# Side-chain substitutions in a minibinder against a phage ABA sandwich domain

The target is a phage ABA sandwich domain-containing protein from Bacillaceae. Its site spans helices and loops bearing arginines, aromatic residues and an exposed C-terminal tail. All structures and binding effects described here are model predictions, not experimental findings.

Target sequence: MDYREVLARRVMGWRLQSAGKWFDSQEKRIIQGFDPSKNPEQADMLVQQLETFGFRYRQSGTYTVCFENEFHKICESGSSREEAITNAAYALAENEPVPSEWF

Starting 80-residue binder: MSKRERVLSQVRAVLREWGEDDPDDVLVIIYPKSPDEVELIINIPGRTYAAIIPRIALRGGNVAEALREARRRGEYRLIN

Folding the sequences together gives this model.
Amino acid sequence: MDYREVLARRVMGWRLQSAGKWFDSQEKRIIQGFDPSKNPEQADMLVQQLETFGFRYRQSGTYTVCFENEFHKICESGSSREEAITNAAYALAENEPVPSEWF
Amino acid sequence: MSKRERVLSQVRAVLREWGEDDPDDVLVIIYPKSPDEVELIINIPGRTYAAIIPRIALRGGNVAEALREARRRGEYRLIN
């Protein structure tokens, strides 16, 4: 599955309506074209969504982005802020391992 | 298989049992709630749920039964 589809489905909770067209039932809007690694506004959508899930957005160094809370920390880098955000959100959406002390 | 993958698999199984669309598109986030309980944020297309289950359910591998019990107790709820 394409990483843009993973982010749209798993992070944003959108449904594919037709090729390149997503429906956001929470905000009752249509998103035409989702490519957050190349679109700052769409990268910010990922940040806002993860913040509603309880993550804190942090930027560390040049284009290193972390999403963290008391118990999870996912950090990724990219060649731009948008790419770093996208990489970190994708790593989280792929269900990065949690520390074994949680189990 | 990792412990996270076991938890995810059990969540997907329960979502499928309950008739949710696209249970494989689930994102699960786990928070400690207290020494004995955790909270799960369960996000699927169009719906976000919060569930409180015993921490031992994660260790015992019976997350599916814990979710069924949470639902019966009113501790599995839509939050969007």

Substitutions are always in the binder, and target residues are identified as such. Each design is made from, and compared with, the reference: the best design up to that point, initially the starting binder.

## The acidic loop and neighboring contacts

With D25T and L27I, the design ranks far worse. In the reference, loop residue D25 forms a salt bridge with target R9, while L27 in strand 1 lies against target R10, F53 and L92. Threonine removes the charge and isoleucine reshapes the hydrophobic contact, but the variant has no reliable pose from which to separate their effects.

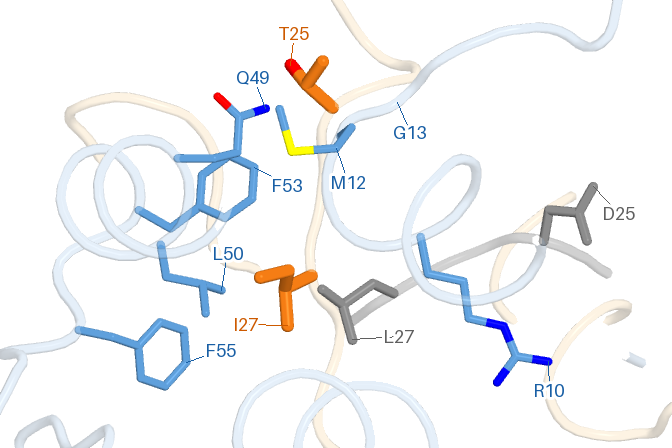
D25T and L27I near target R10, F53 and F55, with old side chains gray, new ones orange and target residues blue. In every panel, a dashed line is a polar contact in that particular model; the text follows the consensus of the predictions, so the two can differ.

D25P with L58R is disfavored by the calculation, and its placement is also uncertain. Proline cannot pair with target R9 and restricts the loop backbone. Arginine puts a charge where L58, in helix 2, meets target F103. Either could contribute.

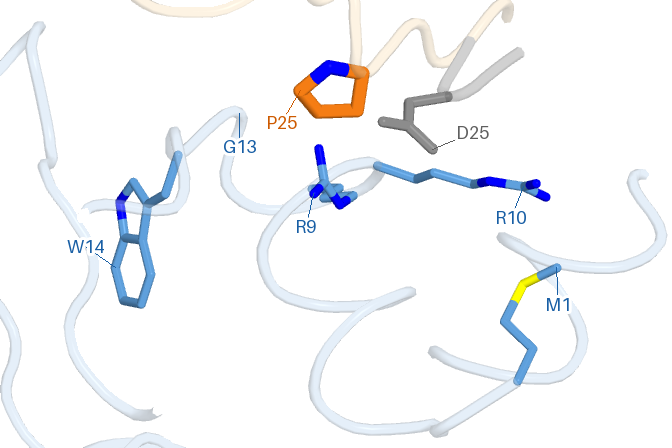
D25P with target R9, R10 and W14.

Predicted affinity falls with L8T and N43T, again without a dependable pose. L8 in helix 1 rests on target N95, and N43 in strand 2 hydrogen-bonds to the backbone of target R10 and touches F53. Threonine may be too short to reproduce these contacts.

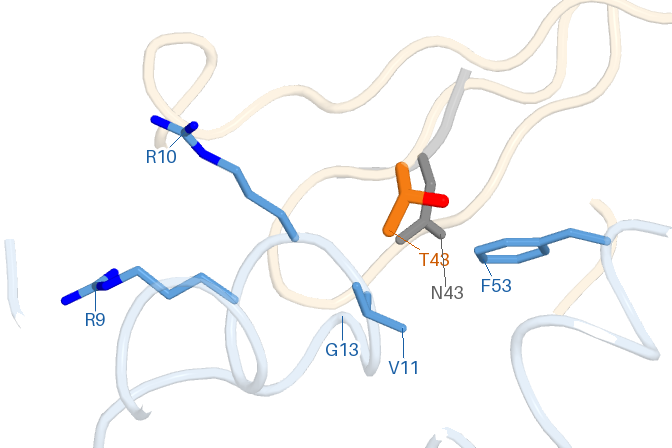
N43T with target R10, V11 and F53.

The combination K3E, L27M, I29L and R59Q ranks worse. E3 and Q59 still touch target F103, and L29 retains target F53 and F55. M27 keeps target R10 and F53 but exchanges L92 for A93, and binder V28 gains a backbone hydrogen bond to target N95. These similar contacts do not explain the decline.

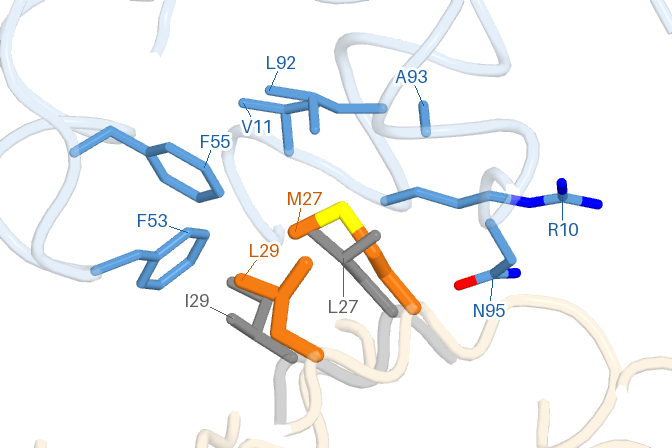
L27M and I29L with target R10, F53, F55, L92 and A93.

D21T, D24E, D25E and L27V together leave the ranking essentially unchanged. The pose shifts: T21 loses the salt bridge to target R15, and E25 takes it over in place of pairing with R9. E24 makes no persistent contact, and the smaller V27 reaches only target R10. The acidic loop appears able to redistribute its charge pairing.

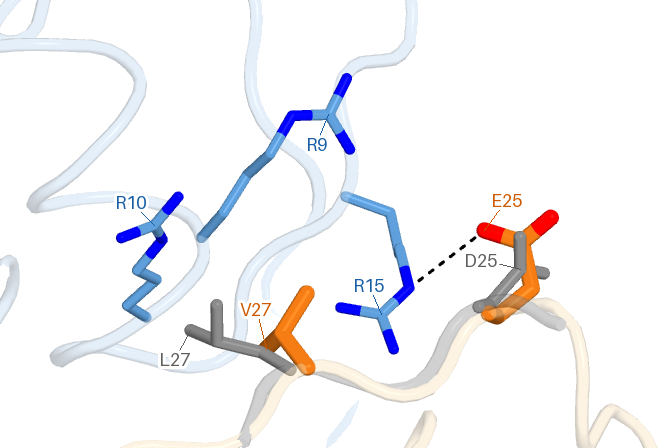
L27V and D25E with target R9, R10 and R15, the old binder superposed on the new pose.

Predicted affinity is also about level with R4T, D25N, I44A and L58I. T4 trades hydrogen bonds to target N95 and E96 for contact with V98. N25 hydrogen-bonds to target R10, while binder D22 picks up the salt bridge to target R9, possibly compensating for the lost charge. A44 remains marginal to the interface, and I58 touches target W102 as well as F103. The starting binder remains the reference.

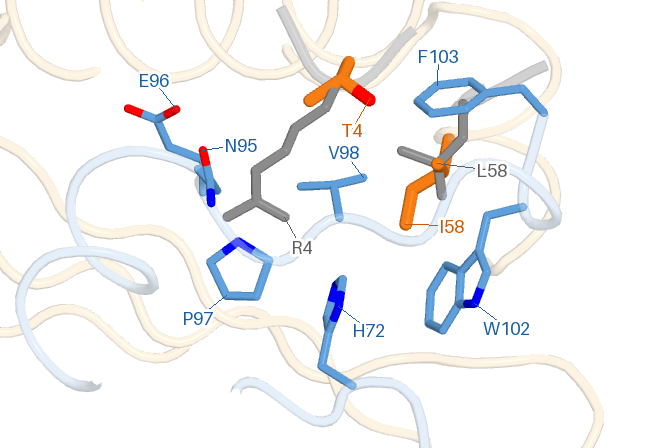
R4T and L58I with target N95, E96, V98, W102 and F103.

## The strands and the binder's C-terminus

K33A with N80Q ranks better and becomes the reference. Position 33 has no lasting target contact in either form. At the C-terminus, N80 lies against target Q26, whereas the longer Q80 hydrogen-bonds to target T52. Binder I30 also gains a backbone hydrogen bond with target P97, and Y31 gains contact with target F71 and H72. Glutamine's reach may help, although neither substitution is tested alone.

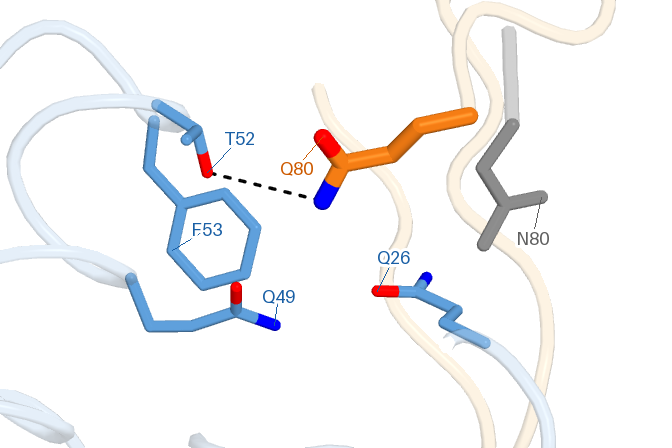
N80Q with target Q26, T52 and F53.

L27I with R47A is strongly disfavored and yields no trustworthy pose. R47 in strand 3 has no steady contact to lose, whereas L27 sits among target R10, F53, L92, A93 and E96. This repeat of the earlier L27I outcome suggests that isoleucine fits poorly here. Branching near the backbone is an insufficient explanation, since valine is tolerated in a shifted pose.

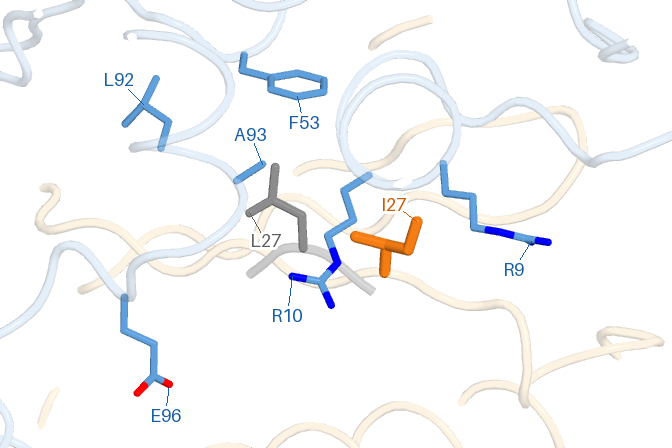
L27I with target R10, F53, L92 and E96.

The modelled interface deteriorates sharply with R4K, L8A, I29F and R47N. K4 loses the salt bridge to target E96, A8 no longer reaches that residue, and N47 stays off the interface. F29 leaves target F53 and P97, contacting F55, H72, L92 and N95 instead. The pose shifts, breaking the salt bridges from binder D22 and D25 to target R15 and R9. The bulky ring may be displacing the strand.

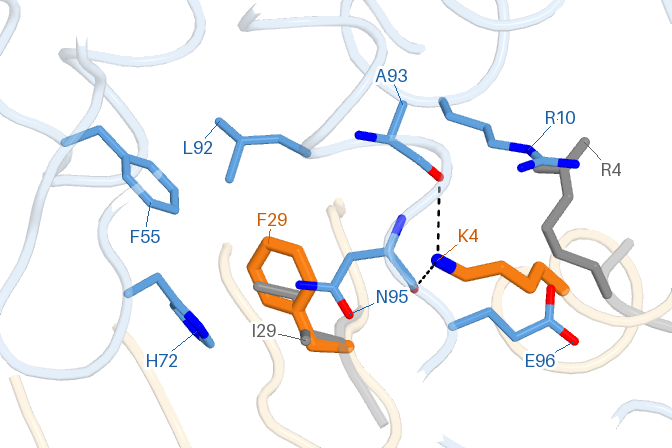
R4K and I29F with target F55, H72, L92, N95 and E96, the old binder superposed on the new pose.

D21Y, D22E, L27D and P32W produce a large fall in predicted affinity, and the binder cannot be placed with confidence. The first two alter the acids paired with target R15. D27 puts a carboxylate against a partly hydrophobic patch, and W32 adds bulk where proline meets target F71. The cost cannot be assigned to any one of them.

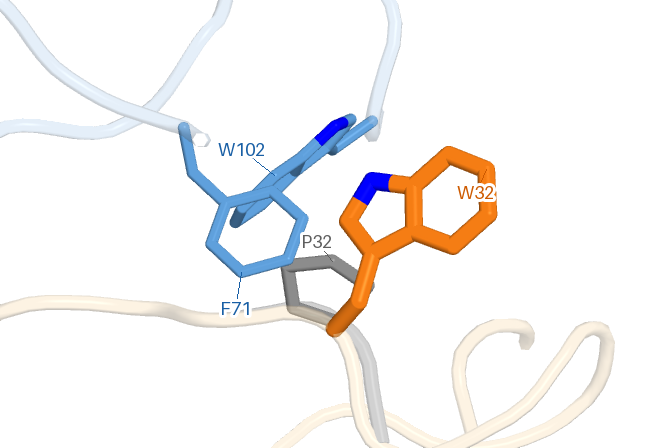
P32W with target F71 and W102, the variant superposed on the reference pose.

## Strand 1 beside the target's aromatic loop

With K3L and Y31F, the design ranks worse. L3 loses the contact that lysine makes with target F103. Y31 hydrogen-bonds to target N69 and the backbone of F53, whereas F31, lacking the hydroxyl, only rests against F53, G54 and N69. The backbone bond between binder I30 and target P97 also disappears. A polar group at position 31 may therefore matter.

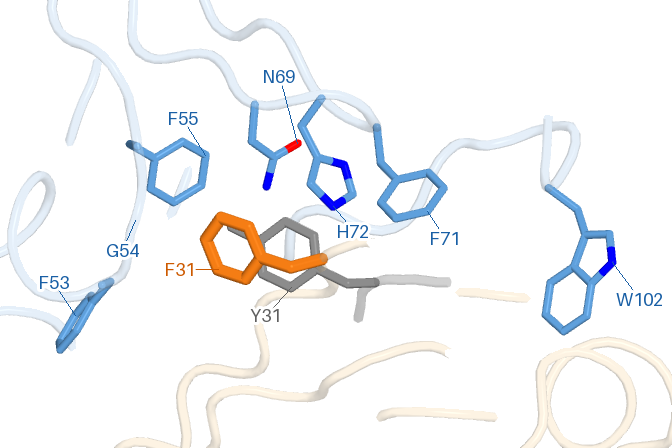
Y31F with target F53, G54, N69 and F71.

Y31N with P32Q ranks far better, and this design becomes the reference. N31 gives up the ring's contacts with target F71 and H72 but keeps hydrogen bonds to N69 and the F53 backbone. Q32 touches target E70 in addition to F71, and binder D25 gains a salt bridge to target R10. A compact amide seems to meet the polar needs of position 31, while removing proline may relax the strand. Their separate contributions are unknown.

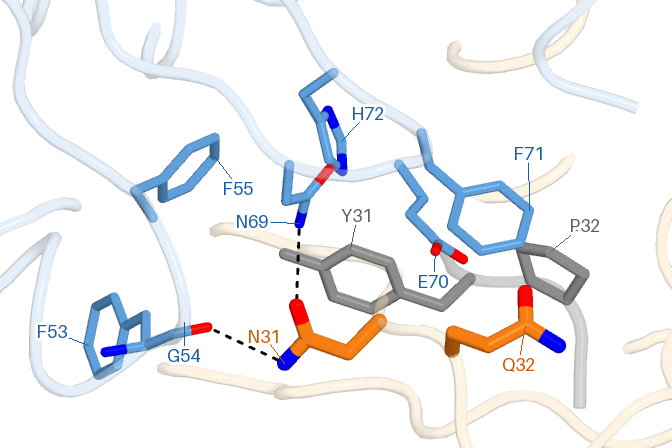
Y31N and P32Q with target F53, N69, E70 and F71.

## The target's tail and arginine patch

The modelled interface improves with R4A, V7R, P23A and R47K, all of which are carried forward. In helix 1, A4 keeps only target V98, giving up N95 and W102. R7 replaces valine's contact with target F103 by lying along W102 and hydrogen-bonding to its backbone, which suits a long chain with a donor at its tip. A23 makes no steady contact, and K47 avoids R47's proximity to target R15, possibly easing repulsion. Binder L58 loses its contact with target F103.

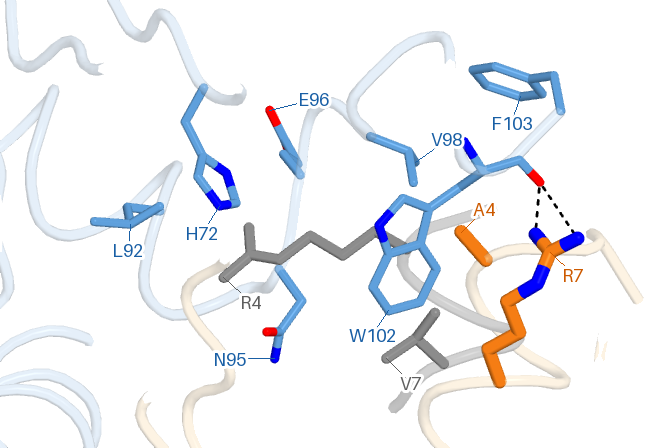
R4A and V7R with target N95, V98, W102 and F103.

R7V with P45D is heavily disfavored by the calculation. V7 returns to target F103, losing both interactions with W102. Loop residue D45 keeps the backbone hydrogen bond to target R15 and adds a salt bridge, but loses proline's contact with R9. Meanwhile, binder D22 loses its own bridge to target R15, and Q80 its hydrogen bond to target Q26. The new ion pair thus seems merely to replace an existing one. The result is consistent with a role for R7 but does not isolate it.

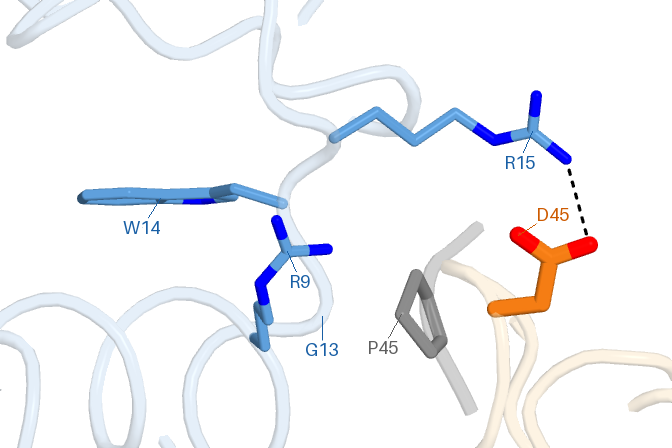
P45D with target R9, G13 and R15.

## The middle of strand 1 and its surroundings

Predicted affinity drops steeply with I30T and R55G. The reference I30 makes backbone hydrogen bonds to target N69 and H72 and nestles against F71, H72 and W102. R55 in helix 2 covers target F71 and pairs with E101. The variant adopts another pose, with T30 on target F103 and G55 out of contact. Removing nonpolar surface and an ion pair together plausibly loosens this side of the interface.

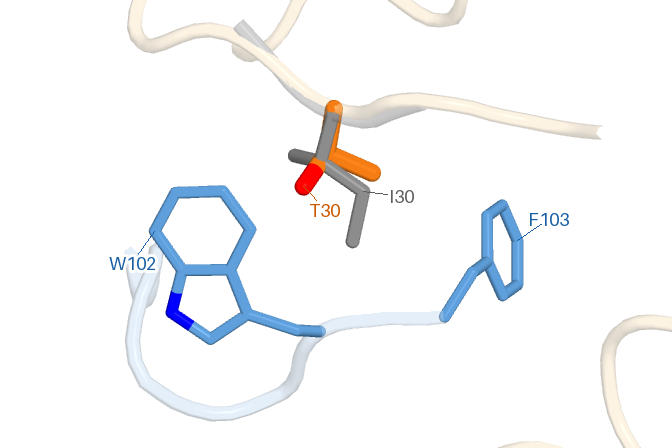
I30T with target W102 and F103, the old binder superposed on the new pose.

R12F, L27M, I30R and N31H rank worse as a set. Replacing R12 removes a positive charge near target R10, but the binder docks differently and F12, M27 and H31 make no stable contacts. R30 touches target V98 and hydrogen-bonds to its backbone. Any relief of repulsion is apparently outweighed by losing the original strand contacts.

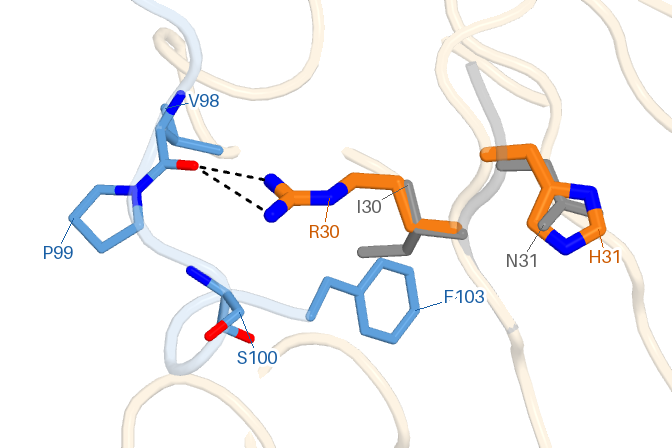
I30R and N31H with target V98, P99 and F103, the old binder superposed on the new pose.

With D22K, D25K, L27H and I30V, the design ranks far worse. The lysines replace acids paired with target R15, R9 and R10, and would be expected to repel those arginines. In the resulting, different pose, K22, K25 and H27 lack steady contacts, and V30 touches only target F103. Charge reversal is a likely contributor, though the hydrophobic contacts change too.

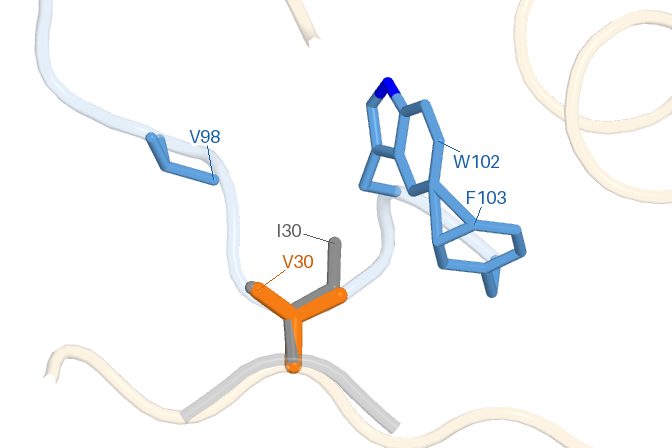
I30V with target V98, W102 and F103, the old binder superposed on the new pose.

## The resulting interface

The best design carries R4A, V7R, P23A, Y31N, P32Q, K33A, R47K and N80Q. It ranks far better than the starting binder, and its interface is predicted with confidence.

Best design: MSKAERRLSQVRAVLREWGEDDADDVLVIINQASPDEVELIINIPGKTYAAIIPRIALRGGNVAEALREARRRGEYRLIQ

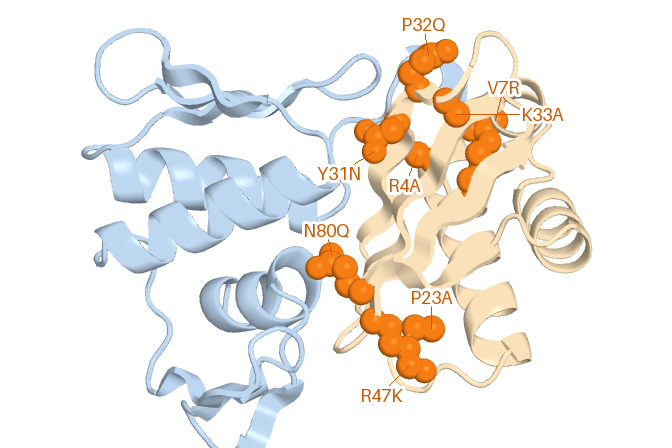
The whole complex, with the target pale blue, the binder pale orange and side chains that differ from the start as orange spheres.

The predictions favor a binder whose first strand combines hydrophobic packing with specific hydrogen bonds, although every preference is inferred from combined substitutions. Leucine at 27 and isoleucine at 29 cover the patch around target F53, F55 and L92. Isoleucine at 30 fits against target F71, H72 and W102. A small amide at 31 bonds to target N69 and the F53 backbone, with glutamine at 32 beside target E70 and F71.

Around this strand, the calculation favors acids at 22 and 25 facing target R9, R10 and R15, with some freedom in how they pair. Binder N43, P45 and G46 hold the adjacent target backbone. Arginines at 7 and 55 engage target W102 and E101, respectively, glutamine at 80 reaches target Q26, and position 4 can be small.

The changes to avoid, on these predictions, are positive charge in the acidic loop, isoleucine or polar residues at 27, a large ring at 29, replacement of I30, loss of hydrogen bonding at 31, and an added acid at 45 that may compete for an arginine already paired.